# Editing a minibinder against an HTH crp-type domain-containing protein

The starting design is a 64-residue minibinder that lies against its target, an HTH crp-type domain-containing protein from Betaproteobacteria, mainly through its second and third helices. All structures and changes in binding here are computed, not measured.

Target sequence: MGATSATSSNNQGHIPAGALIYSARVPGNGWRLREGVVRLDNMANDGLATFASLAIAGDILGCETLLFGCYTFRATALTQCRLTPWPEGAEAADSTSLLTSLAKAQQRAAELVALRGGQATDRVLGLIRLLADQAGRVVLPTRQDIADITDLRFETISRIVKQLERSEMIRSIRINGVHATRSFALGVAIP

Starting design: MVEEFKKMLEERLKSGEIKSADQIFKATMDFIEAKMSQGITDKNIIGIFIVFNEHIQKYFLNPQ

This is the structural model for those sequences.
């Protein structure tokens, strides 16, 4: 517990995939997510974590500390992340900028609800589309993360990804500079 | 303002007027838009979206 909560001094820049960014109920600062994807979880009193949301580049993390003085979620890096302090400065922090940032993130919450119902392949494809960049490229999170986000059984995720690959909804790709985890591009939707 | 939003949202959820996550988001943005002319603070905005997230999670993302 104590070894995982040093968010204010160690999280200003580069955070590796899988790392804890901050714990629920711990004091800290707000952050702007510049690169990567962050998973947010509700932490029950008994320590049970339930998936709450995702944050992607451009999102604000931990703005609730301005109200409560502490974080309300656990934040974990799904990919390598880069964070910078938020607020960024008086002129950049007007209410219009905050509203726009939060509205985009909260609209995504409605999209995440949609990923937890319907056919399994549609849920996983929907998650891939949510995470893909403008070029349609994505580095998939772990199988366990996909399962948690889509409310699917862990053991079915590999089969679903292979199924999407066979149907050419996604294609394996190589990303330079790192021995990559699973990297894909969205395909043309030809059934 | 935040308590007013929470009350409105809970009433519409109980009555069945709101049935989906998209409807909560629309109601949230409509409420904020209506309050813009009256002056809305950053803390109000943050508080409204915290309430939004609580209800999304309670009713739709992780229903009990």
């Amino acid at each position: 517990m104590g070894a995982t909560s040093a968010t204010s001094s160690n999280n200003q820049g580069h955070i590796p995939a899988g790392a804890l960014i901050y714990s629920a109920r711990v004091p800290g600062n707000g952050w702007r997510l510049r690169e990567g994807v962050v998973r947010l979880d509700n932490m029950a009193n008994d320590g049970l974590a339930t998936f709450a949301s995702l944050a992607i580049a451009g999102d604000i993390l931990g703005c609730e500390t301005l109200l409560f003085g502490c974080y309300t979620f656990r934040a974990t890096a799904l990919t390598q992340c880069r964070l910078t302090p938020w607020p960024e400065g008086a002129e950049a922090a007007d209410s219009t900028s905050l509203l726009t940032s939060l509205a985009k993130a909260q609209q995504r919450a409605a999209e995440l609800v949609a990923l937890r119902g319907g056919q399994a392949t549609d849920r996983v494809l929907g998650l891939i589309r949510l995470l893909a960049d403008q070029a349609g490229r994505v580095v998939l999170p772990t199988r366990q993360d996909i399962a948690d986000i889509t409310d699917l059984r862990f053991e079915t995720i590999s089969r679903i990804v292979k199924q999407l690959e066979r149907s050419e909804m996604i294609r394996s790709i190589r990303i330079n500079g790192v021995h990559a985890t699973r990297s894909f591009a969205l395909g043309v939707a030809i059934p | 303002m935040v308590e007013e939003f929470k009350k409105m949202l809970e009433e519409r959820l109980k009555s069945g007027e709101i049935k989906s996550a998209d409807q909560i988001f629309k109601a949230t943005m409509d409420f904020i838009e209506a309050k813009m002319s009256q002056g809305i603070t950053d803390k109000n905005i943050i508080g409204i979206f915290i309430v939004f997230n609580e209800h999304i999670q309670k009713y739709f993302l992780n229903p009990q």

From helix 2, the binder's Ala21, Phe25, Met29 and Ile32 follow the target's helical stretch from Leu99 to Val113. Helix 3 meets the same stretch and also reaches the patch around target Leu67. Near the binder's C-terminus, Gln57, Leu61 and Asn62 form hydrogen bonds to a site comprising target Asn42, Phe51 and Arg116.

## Trial 1: D22P, I32K and I45H

Given D22P, I32K and I45H, binding is expected to be greatly diminished. Binder Ile32 and Ile45 both rest on target Leu99, while Asp22 grazes target Ala110. The variant cannot be placed reliably. Polar groups beside a leucine and a proline in helix 2 could each do harm, but their effects are not separable. The start remains the working design.

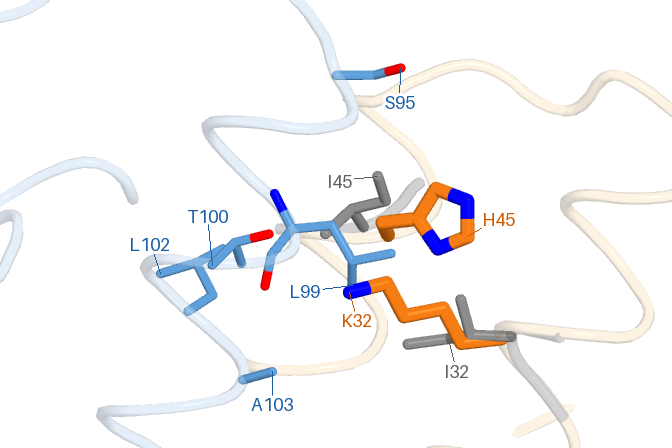
I45H and I32K overlaid on the earlier pose near target Leu99, Leu102 and Ala103, with old side chains gray, new ones orange and target residues blue. Throughout, dashed lines are the polar contacts of just the one model drawn; a bond that most other predictions lack is treated as absent in the text.

## Trial 2: F25H, H55M and Q57K

If F25H, H55M and Q57K are made, predicted binding is much poorer. Binder Phe25 lies against target Ala103, Gln106 and Gln107, Gln57 hydrogen-bonds to target Asn42, and His55 has no stable contact. No dependable pose emerges after the edits. Lysine may be a poor substitute for the amide at 57, though this trial does not isolate it. The edits are dropped.

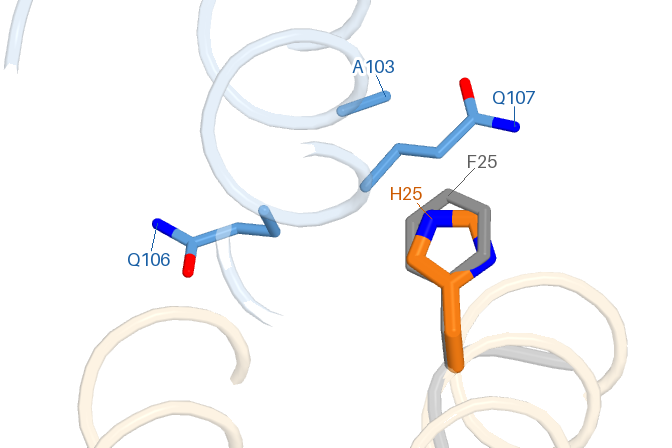
F25H overlaid on the earlier pose, beside target Ala103, Gln106 and Gln107.

## Trial 3: N62Y

The calculations indicate that N62Y favors complex formation. In the binder's terminal loop, Asn62 hydrogen-bonds to target Arg116 and the backbone of Phe51. Tyrosine keeps the backbone bond and gives up the one to Arg116, resting against both residues. Its broad ring plausibly suits these aromatic and guanidinium neighbors, enough to offset binder Leu61 losing touch with target Phe51 and Leu112. N62Y enters the working design.

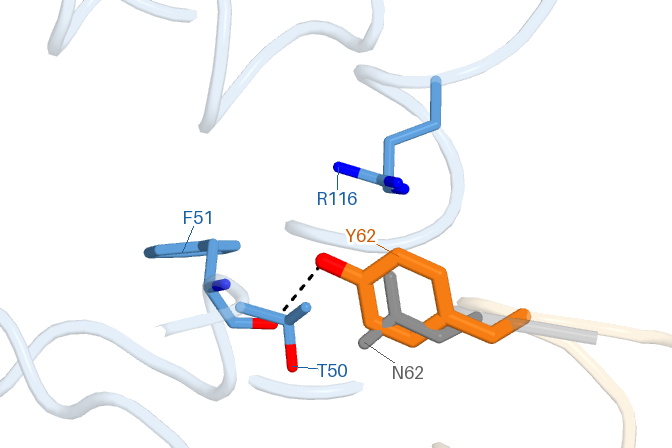
N62Y with target Thr50, Phe51 and Arg116.

## Trial 4: F52M

Once F52M is introduced, the design is predicted to be a far weaker binder. Phe52, in binder helix 3, sits against target Gln106 and Ala109. Methionine is also hydrophobic and fairly large, yet the variant has no trustworthy placement. The contacts do not explain so large a loss, and the edit is set aside.

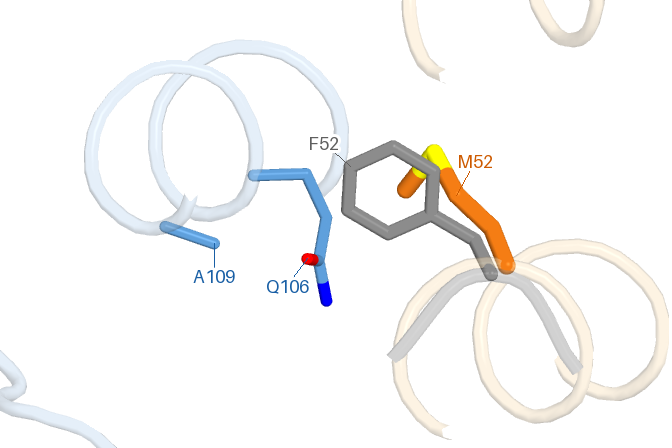
F52M with target Gln106 and Ala109.

## Trial 5: I46S, L61E and Y62Q

With I46S, L61E and Y62Q, expected binding falls sharply. Binder Ile46 nestles among target Cys63, Leu66, Leu67 and Leu98, Leu61 covers target Ala52, Val113 and Arg116, and Tyr62 lies on target Phe51. The new contacts are uncertain. Each edit replaces nonpolar surface with a polar group, which probably weakens both ends of the interface. None is kept.

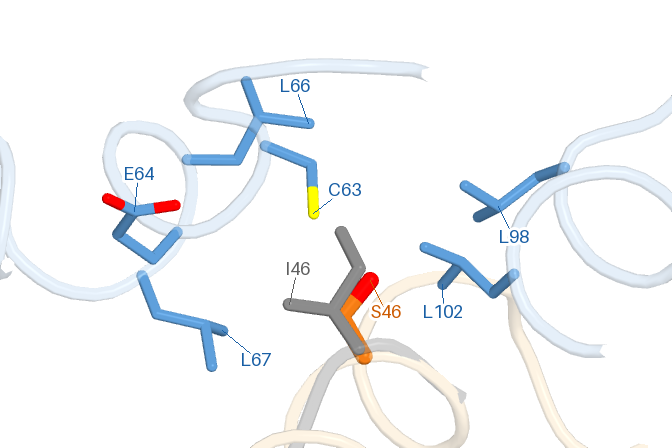
I46S overlaid on the earlier pose, among target Cys63, Leu66, Leu67 and Leu98.

## Trial 6: I50Q, F52H and N53V

If I50Q, F52H and N53V are made, modelled binding is far poorer. In binder helix 3, Ile50 meets target Glu64 and Phe68, Phe52 meets target Gln106 and Ala109, and Asn53 now only brushes target Phe73 and Gln106. The variant yields no convincing complex. Reversing the polar and nonpolar pattern of this turn may mismatch the surface opposite, but no single edit can be blamed. The working design stands.

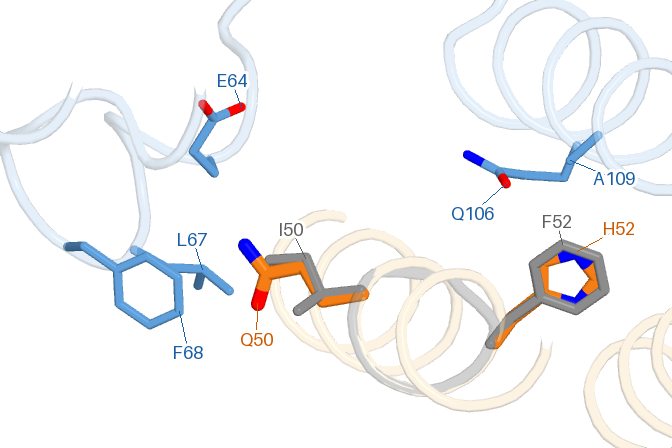
F52H and I50Q overlaid on the earlier pose, near target Glu64, Phe68, Gln106 and Ala109.

## Trial 7: Q57N

By calculation, Q57N is roughly neutral toward complex formation. Binder Gln57 hydrogen-bonds to target Asn42 and touches Ala52. Asparagine, one methylene shorter, keeps the bond but loses the Ala52 contact, suggesting that the amide matters more than the extra reach. Gln57 stays.

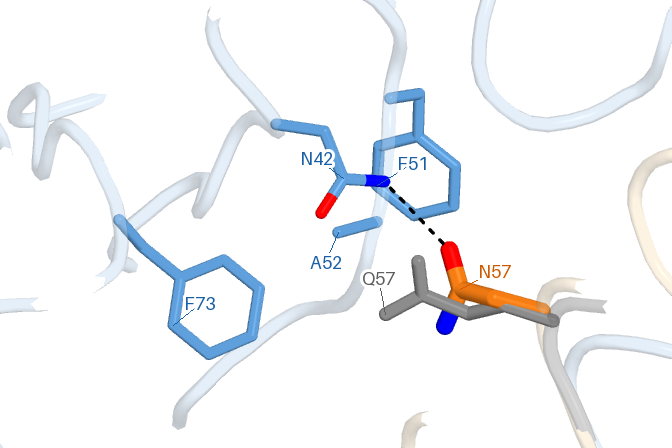
Q57N with target Asn42, Phe51, Ala52 and Phe73.

## Trial 8: A21F, I45M and L61E

Once A21F, I45M and L61E are introduced, the design becomes a much weaker binder in the prediction. Binder Ala21 fits against target Ala110 and Val113, Ile45 against target Leu98 and Leu99, and Leu61 against target Ala52, Val113 and Arg116. With no reliable new pose, crowding at 21 and a charge in the largely nonpolar seat of 61 are only possible causes. All three edits are discarded.

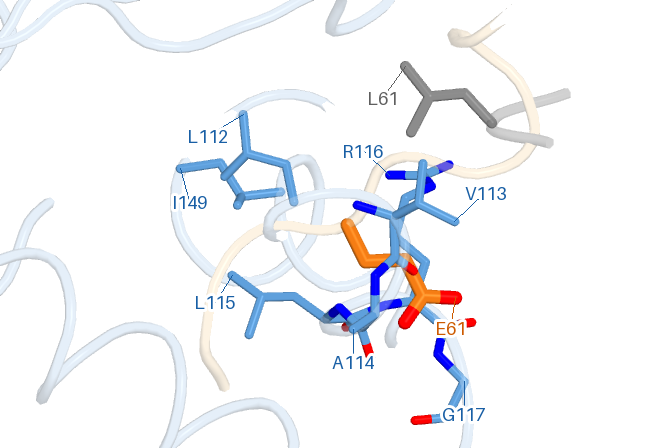
L61E overlaid on the earlier pose, near target Leu112, Val113 and Arg116.

## Trial 9: F60Q

Given F60Q, the expectation is greatly diminished binding. Phe60, late in binder helix 3, leans on target Val113, whereas the glutamine variant cannot be positioned with confidence. A valine side chain offers an amide no hydrogen bond, so this spot seems to prefer a wholly nonpolar partner. Phe60 is retained.

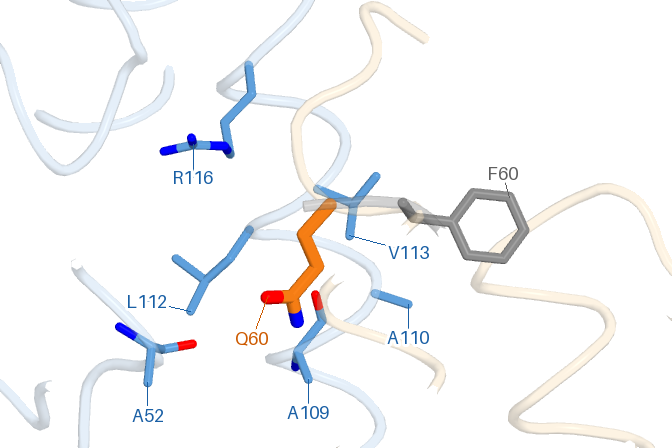
F60Q overlaid on the earlier pose, near target Ala109, Leu112 and Val113.

## Trial 10: I46R

If I46R is made, binding is predicted to be far poorer. Binder Ile46 occupies the hydrophobic patch of target Cys63, Leu66, Leu67 and Leu98, and with arginine no credible pose is found. A long, charged side chain would probably be hard to fit here and costly to strip of water. Isoleucine stays.

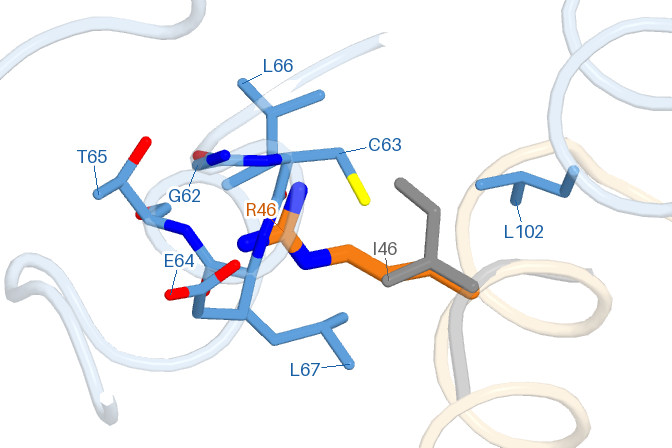
I46R overlaid on the earlier pose, near target Cys63, Glu64, Leu66 and Leu67.

## Trial 11: K43E

The calculations show K43E to be about neutral for complex formation. Binder Lys43, early in helix 3, touches target Leu67, and glutamate does the same. Since the charge reverses with little effect, the contact likely relies on the methylene groups both side chains carry. The working design keeps Lys43.

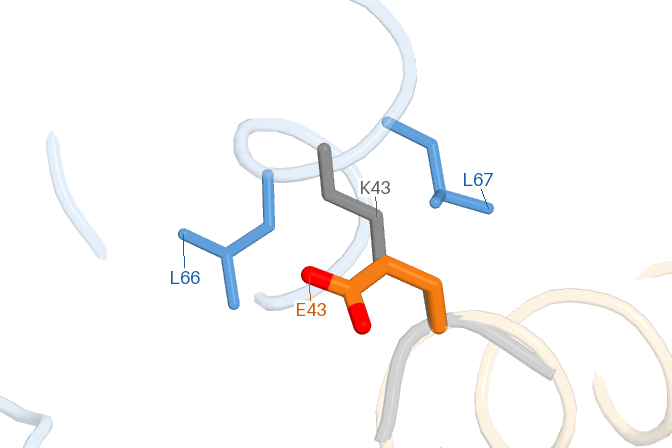
K43E with target Leu66 and Leu67.

## Trial 12: F60Y

With F60Y in place, the design is computed to be a far weaker binder. Tyrosine rests on target Val113 just as phenylalanine does, and binder Leu61 even regains contact with target Phe51, so the contacts do not account for the loss. The hydroxyl may be unwelcome in nonpolar surroundings, which would agree with F60Q. The edit is dropped.

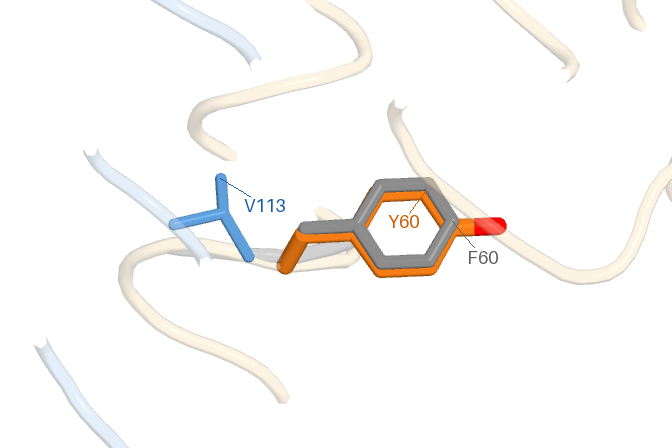
F60Y with target Val113.

## Trial 13: D22F, F25H and H55F

Given D22F, F25H and H55F, binding is expected to improve. On binder helix 2, where Asp22 only grazes target Ala110, Phe22 lies against Ala110 and Glu111, adding nonpolar surface and removing a negative charge near the glutamate. His25 loses the contact Phe25 has with target Ala103, but stays against Gln106 and Gln107 and adds a hydrogen bond to Gln106. Binder position 55 has no lasting target contact before or after.

The new contacts point toward 22 and 25, although no edit is tested alone. F25H is also part of trial 2, so that loss probably involves its companion edits. All three edits join the working design.

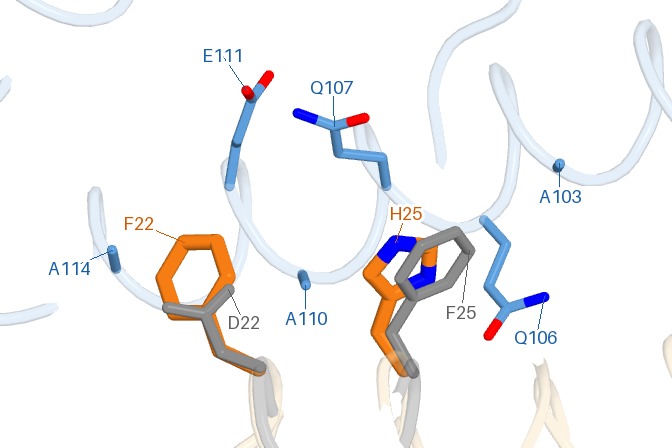
F25H and D22F with target Ala103, Gln106, Gln107, Ala110 and Glu111.

## Trial 14: F49S, Q57R and Y62Q

If F49S, Q57R and Y62Q are made, computed binding is much poorer. Binder Phe49 spans target Leu99, Leu102, Ala103 and Gln106, Gln57 bonds to target Asn42, and Tyr62 now lies on target Thr50 and Phe51. The variant's placement is uncertain. Serine could hardly fill the space of the central ring, but losing the amide at 57 or the ring at 62 may also matter. The working design is unchanged.

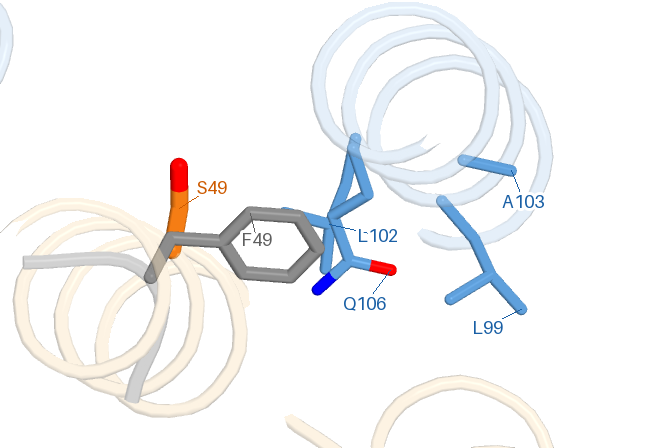
F49S with target Leu99, Leu102, Ala103 and Gln106.

## Trial 15: F52G

The calculations indicate that F52G strongly favors complex formation. Binder Phe52 sits on target Gln106 and Ala109, while glycine scarcely reaches Gln106. The gains appear nearby: binder Thr28 and Asn53 hydrogen-bond to Gln106, and His25 meets target Ala103. Meanwhile, binder Ile45 loses target Leu99, and Ile46 loses target Leu66.

Glycine usually destabilizes a helix, but removing the side chain may let polar neighbors close around Gln106. The bulkier methionine and histidine tried earlier would not free that space. F52G is carried forward.

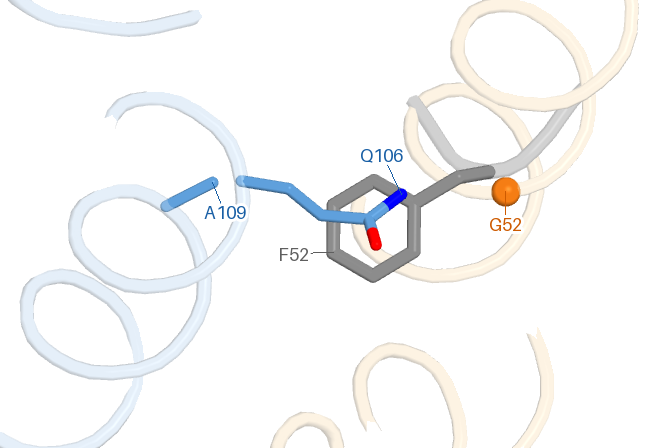
F52G with target Gln106 and Ala109.

## Trial 16: Q57I

Once Q57I is introduced, the design is predicted to bind far more weakly. Binder Gln57 hydrogen-bonds to target Asn42, which an isoleucine side chain cannot do, and the variant has no well-defined pose. Together with the tolerated asparagine, this suggests that the position needs an amide. Gln57 is kept.

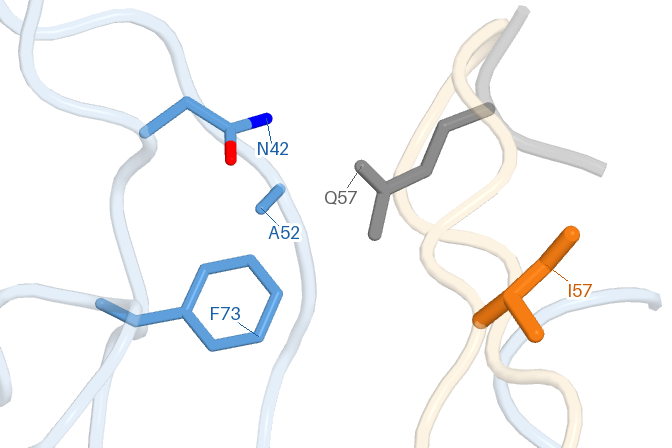
Q57I overlaid on the earlier pose, near target Asn42, Ala52 and Phe73.

## The final design and what the target favors

The best design carries D22F, F25H, F52G, H55F and N62Y. It is predicted to bind far better than the start, with a confidently modelled interface.

Final design: MVEEFKKMLEERLKSGEIKSAFQIHKATMDFIEAKMSQGITDKNIIGIFIVGNEFIQKYFLYPQ

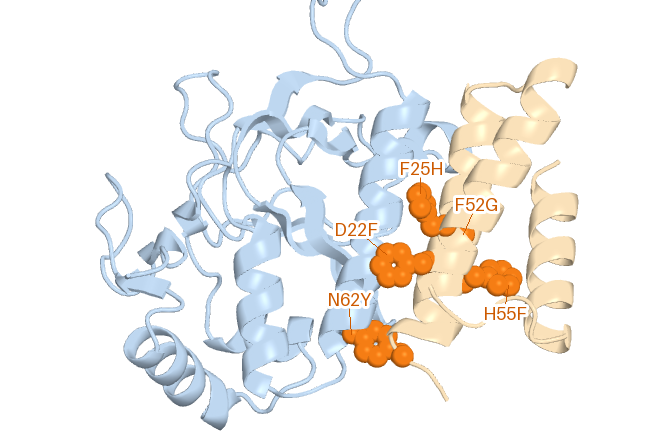
The whole final complex, with the target pale blue, the binder pale orange and side chains that differ from the start as orange spheres.

The predictions favor nonpolar anchors along binder helix 3, most clearly Ile46 in the patch around target Leu67 and Leu98, and Phe60 on target Val113. Binder Phe49 and Leu61 appear to serve similarly, though they are changed only alongside other residues. Aromatic rings also suit the margins: Tyr62 on target Phe51 and, less certainly, Phe22 on target Ala110 and Glu111.

Among these anchors, the predictions favor partners for the target's amides. Target Gln106 takes hydrogen bonds from binder His25, Thr28 and Asn53, with glycine at 52 apparently making room, and target Asn42 pairs with glutamine or asparagine at binder position 57. Either charge is tolerated at binder position 43. The predictions argue against a bulky side chain at 52, arginine at 46, isoleucine at 57, and polar groups at 60, even one as small as a hydroxyl.